The target is the purine-binding chemotaxis protein CheW from Bacillaceae.

Target sequence: MEKNVVFRMRDEHFGVPIDQVQSIEKVTEFTKVPQAPNYIKGIVELRGEVTTVVDLRHLLDVGQTEHTSEARILIVQVEGLRIGLLVDEAKEVIDIDPNSVEQPPQMVGGVKKEYITGVAKHDDRLLILVHLKKVLDVEQIEEVREAVEA

Starting binder: SNEDYEEIKEIANEIKEEIEEEGEENVSEEKIDKLGLLILGVRDDELDEILEELAEIFQDHPDILKKIIERLKELVEIMEEEQ

Predicted complex (target, then binder):
């Protein structure tokens, strides 16, 4: 069994391995970064650290996140870099049987196969497992953070 | 499951080592957050045993146990929509 953090974007549920998640926070105001790529929402200070926040809907090419009271920031660590992922809702932490994970079709939930590690069924719903390392351009995100802190 | 208990105990012991090396004031919030996330994912019928283990591990550091419980409560609120 592997634990995943489950979150929602539009009408679909997504999962990422808990090993990649450091915390989950409520959304606060972002400091905009001029000339940053459109998927970068900005920066926030969380627990004394500056964190770059990216719009996961935009990165997955499934729209843009709306500012609702349900929106949350998943703090993940990918390739040694701490990144905030803006999502529509944080749902739960669950166990996934690795043997129940199937290969994704060419596209599922509007997301291309290359960004997906697999699909699973949870509570009669499809769960789309996200490949964060393939979704995130960590070098570009780090360059934005470094430019702000300079 | 047994993997859940092992991972939770491993992180709890890492926090205990940090206390002994740097004091309670410098305990990593990252590890407390990770513990909270892991505990959210355990089965309801396993929760009491896990909390009893944490109380035993931190019996000499009740303020740290309190931080862990407070973060767990906060995470529950964060993952609830308004209900």
């Amino acid at each position: 069994m592997e634990k995943n953090v489950v979150f929602r974007m539009r009408d679909e549920h997504f999962g990422v391995p808990i090993d990649q998640v450091q915390s989950i926070e409520k959304v606060t105001e972002f400091t905009k970064v001029p000339q940053a790529p459109n998927y970068i929402k900005g920066i926030v200070e969380l627990r004394g650290e500056v964190t770059t926040v990216v719009d996961l809907r935009h990165l997955l090419d499934v729209g843009q996140t709306e500012h609702t009271s349900e929106a949350r920031i998943l703090i993940v660590q990918v390739e040694g870099l701490r990144i905030g992922l803006l999502v529509d809702e944080a749902k739960e932490v669950i166990d996934i049987d690795p043997n129940s994970v199937e290969q994704p079709p060419q596209m599922v939930g509007g997301v291309k196969k290359e960004y997906i590690t697999g699909v699973a069924k949870h509570d009669d719903r499809l769960l789309i497992l996200v490949h964060l390392k393939k979704v995130l351009d960590v070098e570009q995100i780090e360059e934005v953070r470094e430019a702000v802190e300079a | 499951s047994n993997e859940d208990y092992e991972e939770i105990k491993e992180i709890a012991n890492e926090i205990k080592e940090e206390i002994e090396e740097e004091g309670e004031e410098n305990v990593s919030e990252e590890k407390i957050d990770k513990l909270g996330l892991l505990i959210l994912g355990v089965r309801d019928d396993e929760l009491d045993e896990i909390l009893e283990e944490l109380a035993e591990i931190f019996q000499d550091h009740p303020d740290i146990l309190k931080k862990i419980i407070e973060r767990l409560k906060e995470l529950v609120e964060i993952m609830e929509e308004e209900q």

Every structure and effect described here is a computed prediction rather than a measurement.

The first candidate is E7K/E30Q/E82N, and its predicted effect on binding is positive. In the binder's first helix, E7 sits near the target's D19, a like charge, and lysine turns that repulsion into a salt bridge. Positions 30 and 82 only brush the target before and after, while the binder's E81 gains a salt bridge to the target's K26. The charge reversal is a plausible cause, though it is not tested alone. This becomes the parent sequence.

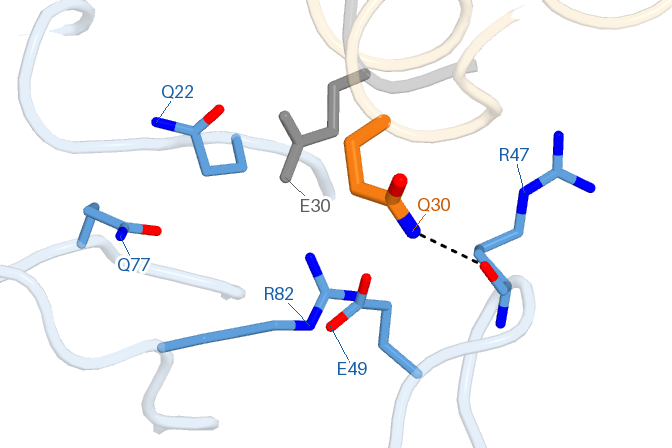
E30Q beside the target's Q22, R47, E49 and R82, with the old side chain in gray, the new one in orange and target residues in blue. These views use one predicted model apiece and draw its polar contacts as dashes; some don't hold up in repeat predictions, and the text doesn't count them.

The replacements E3S/I78W/M79F sharply weaken predicted affinity. No reliable binding pose emerges, so there are no new contacts to inspect. In the parent sequence, position 3 is peripheral, but I78 and M79 in the fourth helix both rest against the target's I24, with M79 also reaching A90, K91 and E92. Two bulky rings may simply not fit there.

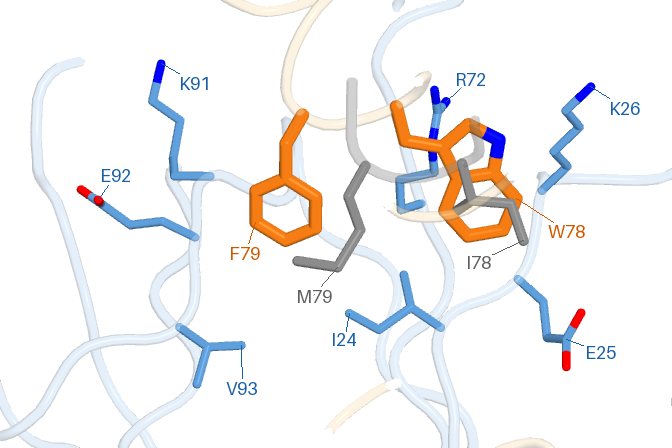
I78W and M79F with the target's I24, K26, R72 and E92.

With E17K/L40Y, the binder may well bind the target more avidly, according to the prediction. Position 17 makes no lasting contact with either side chain. L40, in the second helix, makes none either, but tyrosine reaches the target's V93. Laying a ring against this nonpolar side chain probably extends the buried surface, although E17K could contribute through overall charge. Both replacements join the parent sequence.

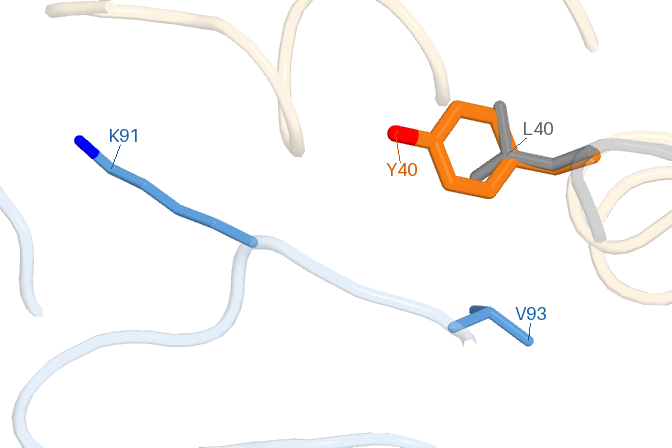
L40Y beside the target's K91 and V93.

Next the binder is modified through L37F/Y40E, and its predicted affinity falls steeply. The model cannot place it with confidence. The parent's L37 nestles among the target's I18, V21 and I24, where phenylalanine may be too large, and glutamate at 40 trades the ring on V93 for a charge. Either could be enough to disrupt the fit.

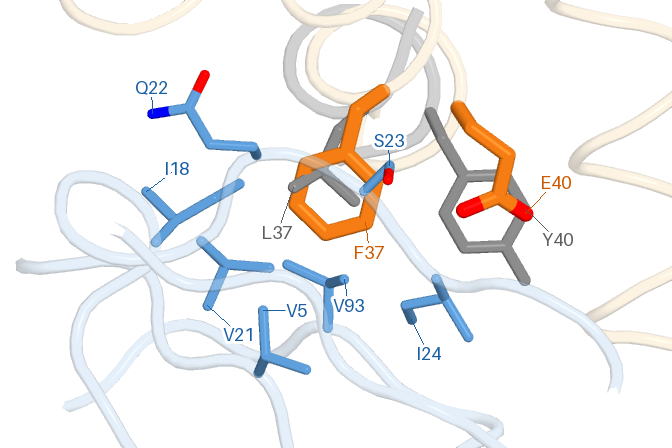
L37F and Y40E with the target's I18, V21, I24 and V93.

The computed effect of D4Y/R43Q is neutral. Tyrosine at 4 still leans on the target's K3, giving up the aspartate's salt bridge to it but also escaping the like charge of the target's D95. In a binder loop, Q43 forms a hydrogen bond to D95 where arginine had no stable contact. The gains and losses may cancel, and the parent sequence stays.

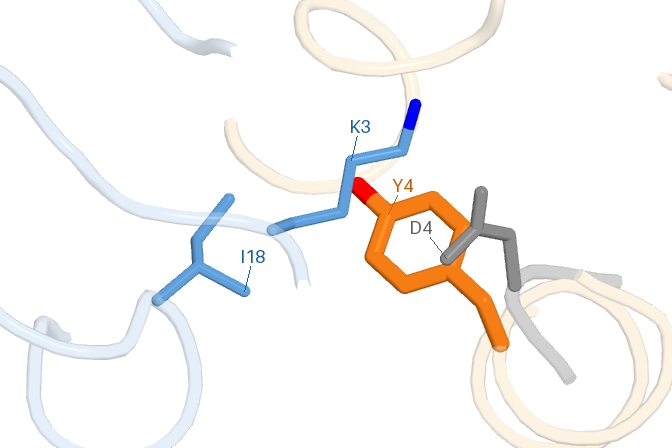
D4Y beside the target's K3 and I18.

D33V/I78D greatly weakens modelled affinity and leaves no dependable pose. In the parent's second helix, D33 forms a salt bridge with the target's R47, which valine cannot do. Aspartate at 78 would put a short, charged side chain where isoleucine covers the target's I24, close to the acidic E25. Both changes look chemically unfavorable.

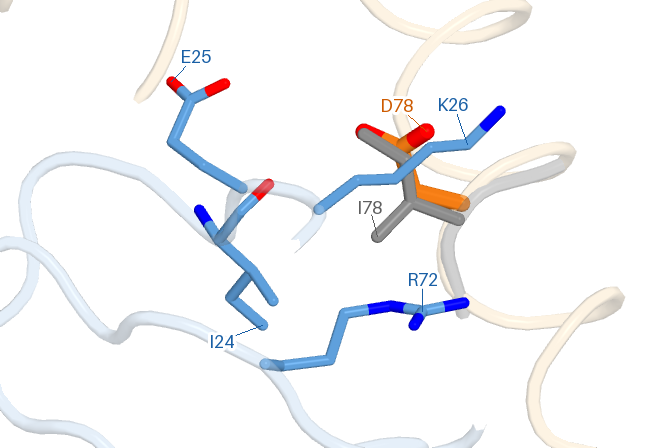
I78D with the target's I24, E25, K26 and R72.

With I78K/M79Y/N82Q, the binder is expected to bind far less avidly. Yet polar contacts appear: K78 forms a salt bridge with the target's E25 and a hydrogen bond to the backbone of I24, while Q82 bonds to the backbone of E70 and A90. What goes is position 78's packing against I24 and K26, and position 79's contact with E92. The new bonds, which must compete with water, apparently do not make up for the lost fit.

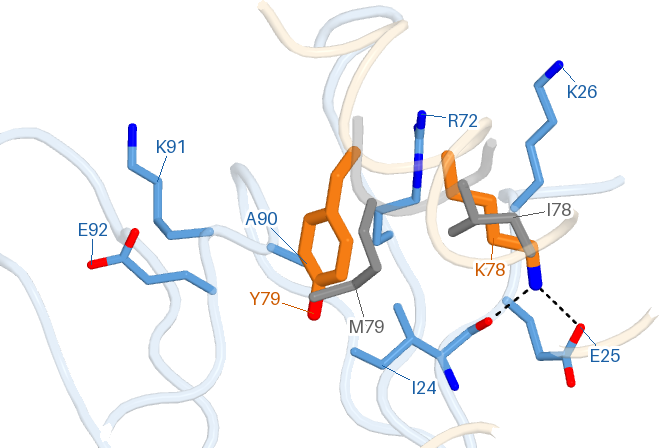
I78K and M79Y among the target's I24, E25, K26, A90 and E92.

When K34L/L37I modifies the second helix, predicted affinity drops a long way. K34 donates hydrogen bonds to the backbone of the target's I18 and V21, which a leucine side chain cannot do. Isoleucine at 37 keeps I18 and I24 but exchanges V21 for S23, and the binder's K7 loses its salt bridge to D19. The lysine may act as an anchor that holds this region in register.

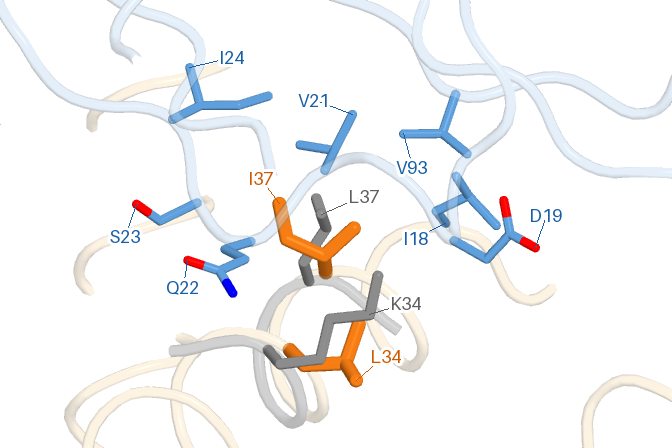
K34L and L37I with the target's I18, D19, V21, S23 and I24.

The predicted effect of L38I/M79E is strongly negative. Position 38 touches the target's I18 with either side chain. Glutamate at 79, however, abandons methionine's whole patch and merely grazes K91, perhaps because a carboxylate is unwelcome between nonpolar I24 and acidic E92. The binder's I78 also loses its backbone hydrogen bond to the target's R72, and new contacts from the binder's Y40 and L75 do not appear to compensate.

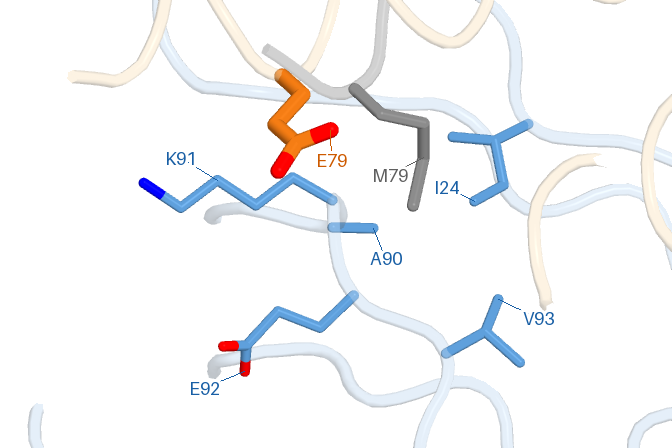
M79E with the target's I24, A90, K91 and E92.

R43Y/M79Y/Q83Y weakens computed affinity by a wide margin. The loop tyrosines add nothing visible: 43 stays clear of the target and 83 still just skims its K91. Y79 again keeps I24, A90 and K91 but misses E92, and the neighboring I78 loses touch with the target's E25. A rigid ring may follow this surface less well than flexible methionine, though these small contact changes hardly explain so large a drop.

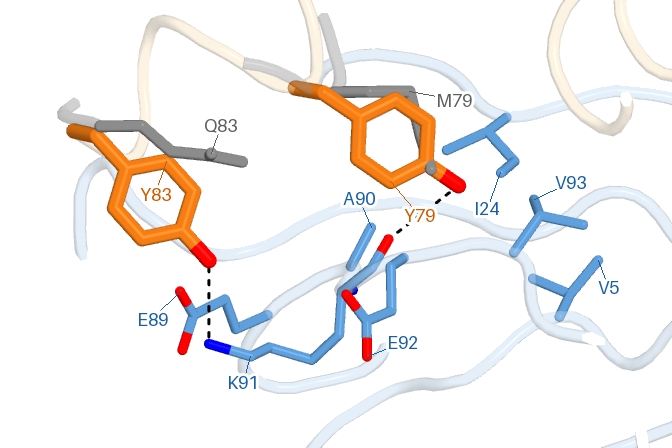
M79Y and Q83Y with the target's I24, A90, K91 and E92.

With E29Q/D33T/E81W, the model expects much looser binding. Three of the binder's acids disappear. Position 29 loses only a glancing contact, but T33 gives up the salt bridge to the target's R47 and settles against S23. W81 lies against the target's K26 and makes a backbone hydrogen bond to R72, where glutamate formed salt bridges with both. Charge pairing seems to be worth more here, even though D33's repulsion with E25 is relieved.

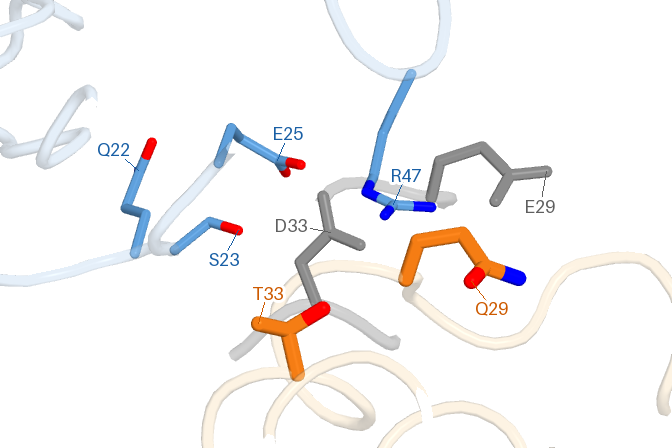
E29Q and D33T near the target's S23, E25 and R47.

Y40F/V42D/N82K alters the binder next, and its predicted affinity falls. Phenylalanine keeps the contact with the target's V93, D42 moves against K3, and K82 loses asparagine's faint contacts with S69 and E70. The binder's D45 now sits near the target's D95, a possible source of repulsion. Beyond that, the contacts offer little explanation.

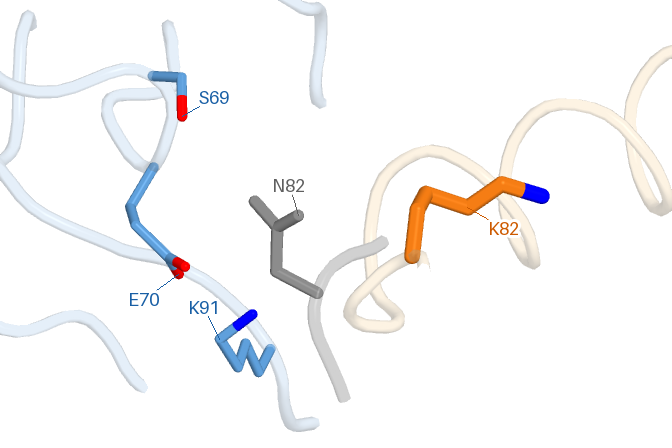
N82K with the target's S69, E70 and K91.

The modelled effect of E29D/E81K is strongly negative. The binder adopts a different pose, in which neither new residue holds a contact with the target. Shortening E29 forfeits only a light touch on the target's R47. The likelier cause is the charge reversal at 81, since in the old pose lysine would face the target's positive K26 and R72.

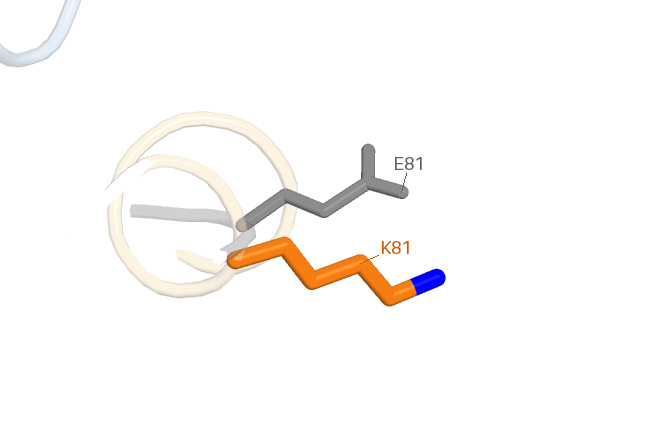
E81K with the old binder laid onto the new pose, and no target residue near enough to be drawn.

E29R/M79R weakens the binder's predicted affinity. R29 lies against the target's R47, bringing like charges together. R79 keeps only K91 from methionine's patch, leaving the target's I24, A90 and E92. The binder's Y40 and I78 pick up contacts, but its E81 loses the salt bridge to R72. Added positive charge seems a poor match for these basic parts of the target.

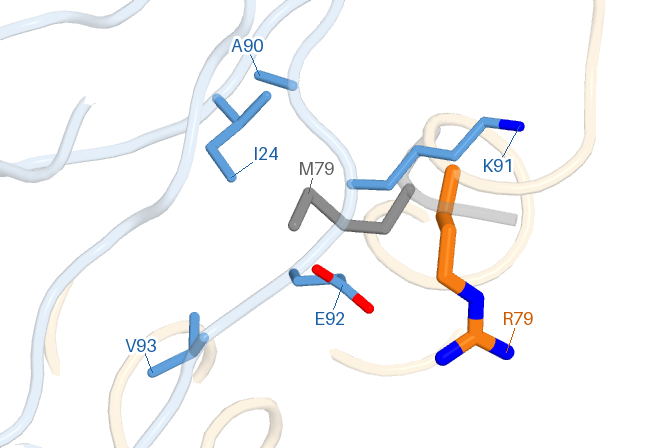
M79R with the target's I24, A90, K91 and E92.

With K34A/Y40H/E81D, the binder may well bind far less avidly in the model. Alanine cannot make lysine's hydrogen bonds to the backbone of the target's I18 and V21, and histidine only brushes V93. D81 keeps its charge but loses the salt bridges to K26 and R72, suggesting that glutamate's extra reach matters. The binder's E77 pairs with K26 instead, but with three sites disturbed, no single one can take the blame.

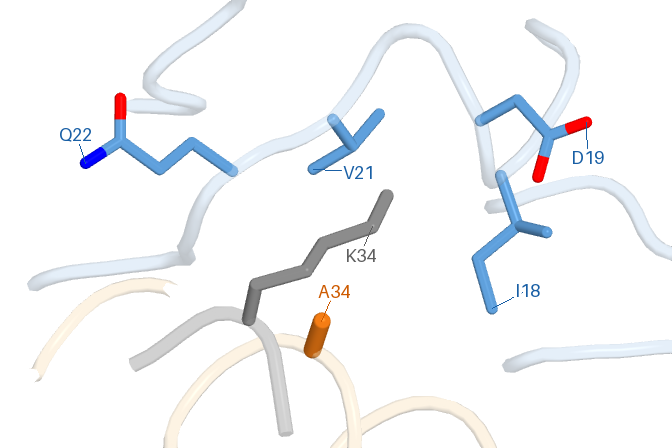
K34A near the target's I18, V21 and Q22.

Through E29K/Q30W/I78Q the binder is modified again, and its computed affinity declines. W30 spreads over the target's L46, R47, I75 and R82 and forms a hydrogen bond to E49, far more contact than glutamine made. But K29 puts a positive charge against R47, and Q78 swaps packing against I24 for hydrogen bonds to its backbone and to R72. These costs may mask a benefit from the tryptophan, which is not tried alone.

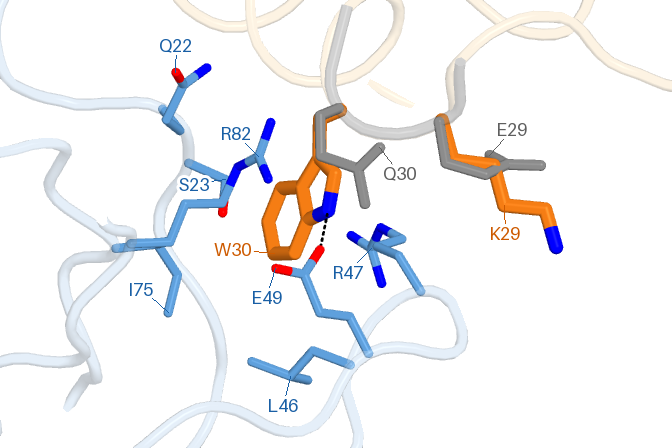
E29K and Q30W with the target's L46, R47, E49, I75 and R82.

The best design overall is therefore the third candidate, carrying E7K/E17K/E30Q/L40Y/E82N relative to the start. Its interface is modelled with confidence, and it is predicted to bind far better than the starting binder.

Final binder: SNEDYEKIKEIANEIKKEIEEEGEENVSEQKIDKLGLLIYGVRDDELDEILEELAEIFQDHPDILKKIIERLKELVEIMEENQ

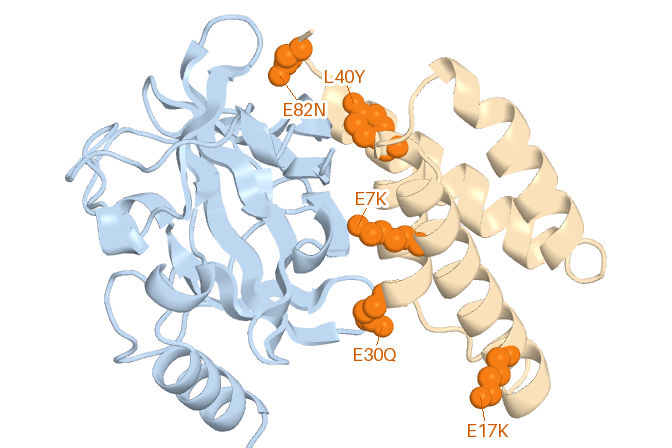
The final complex, with the target in pale blue, the binder in pale orange and side chains that differ from the start as orange spheres.

Against CheW, the predictions favor a close-fitting nonpolar center surrounded by matched charges. Because replacements always came in groups, each individual preference is an inference. The center is the binder's L37 and L38 at the target's I18, with L37 also reaching V21 and I24, and the binder's I78 and M79 over I24 and its surroundings. Tyrosine at 40 extends this surface to the target's V93. Every candidate that replaced L37, I78 or M79 fared worse, whether the new side chain was aromatic, polar, charged or just differently branched.

Around that center, the predictions favor lysine at binder position 7 facing the target's D19, lysine at 34 bonding to the backbone of I18 and V21, aspartate at 33 for R47, and a full-length glutamate at 81 for K26 and R72. Positions 4 and 43 look more tolerant. The changes to avoid are positive charges beside the target's basic residues, bulky rings in the center, and new polar bonds bought at the cost of nonpolar contact with I24.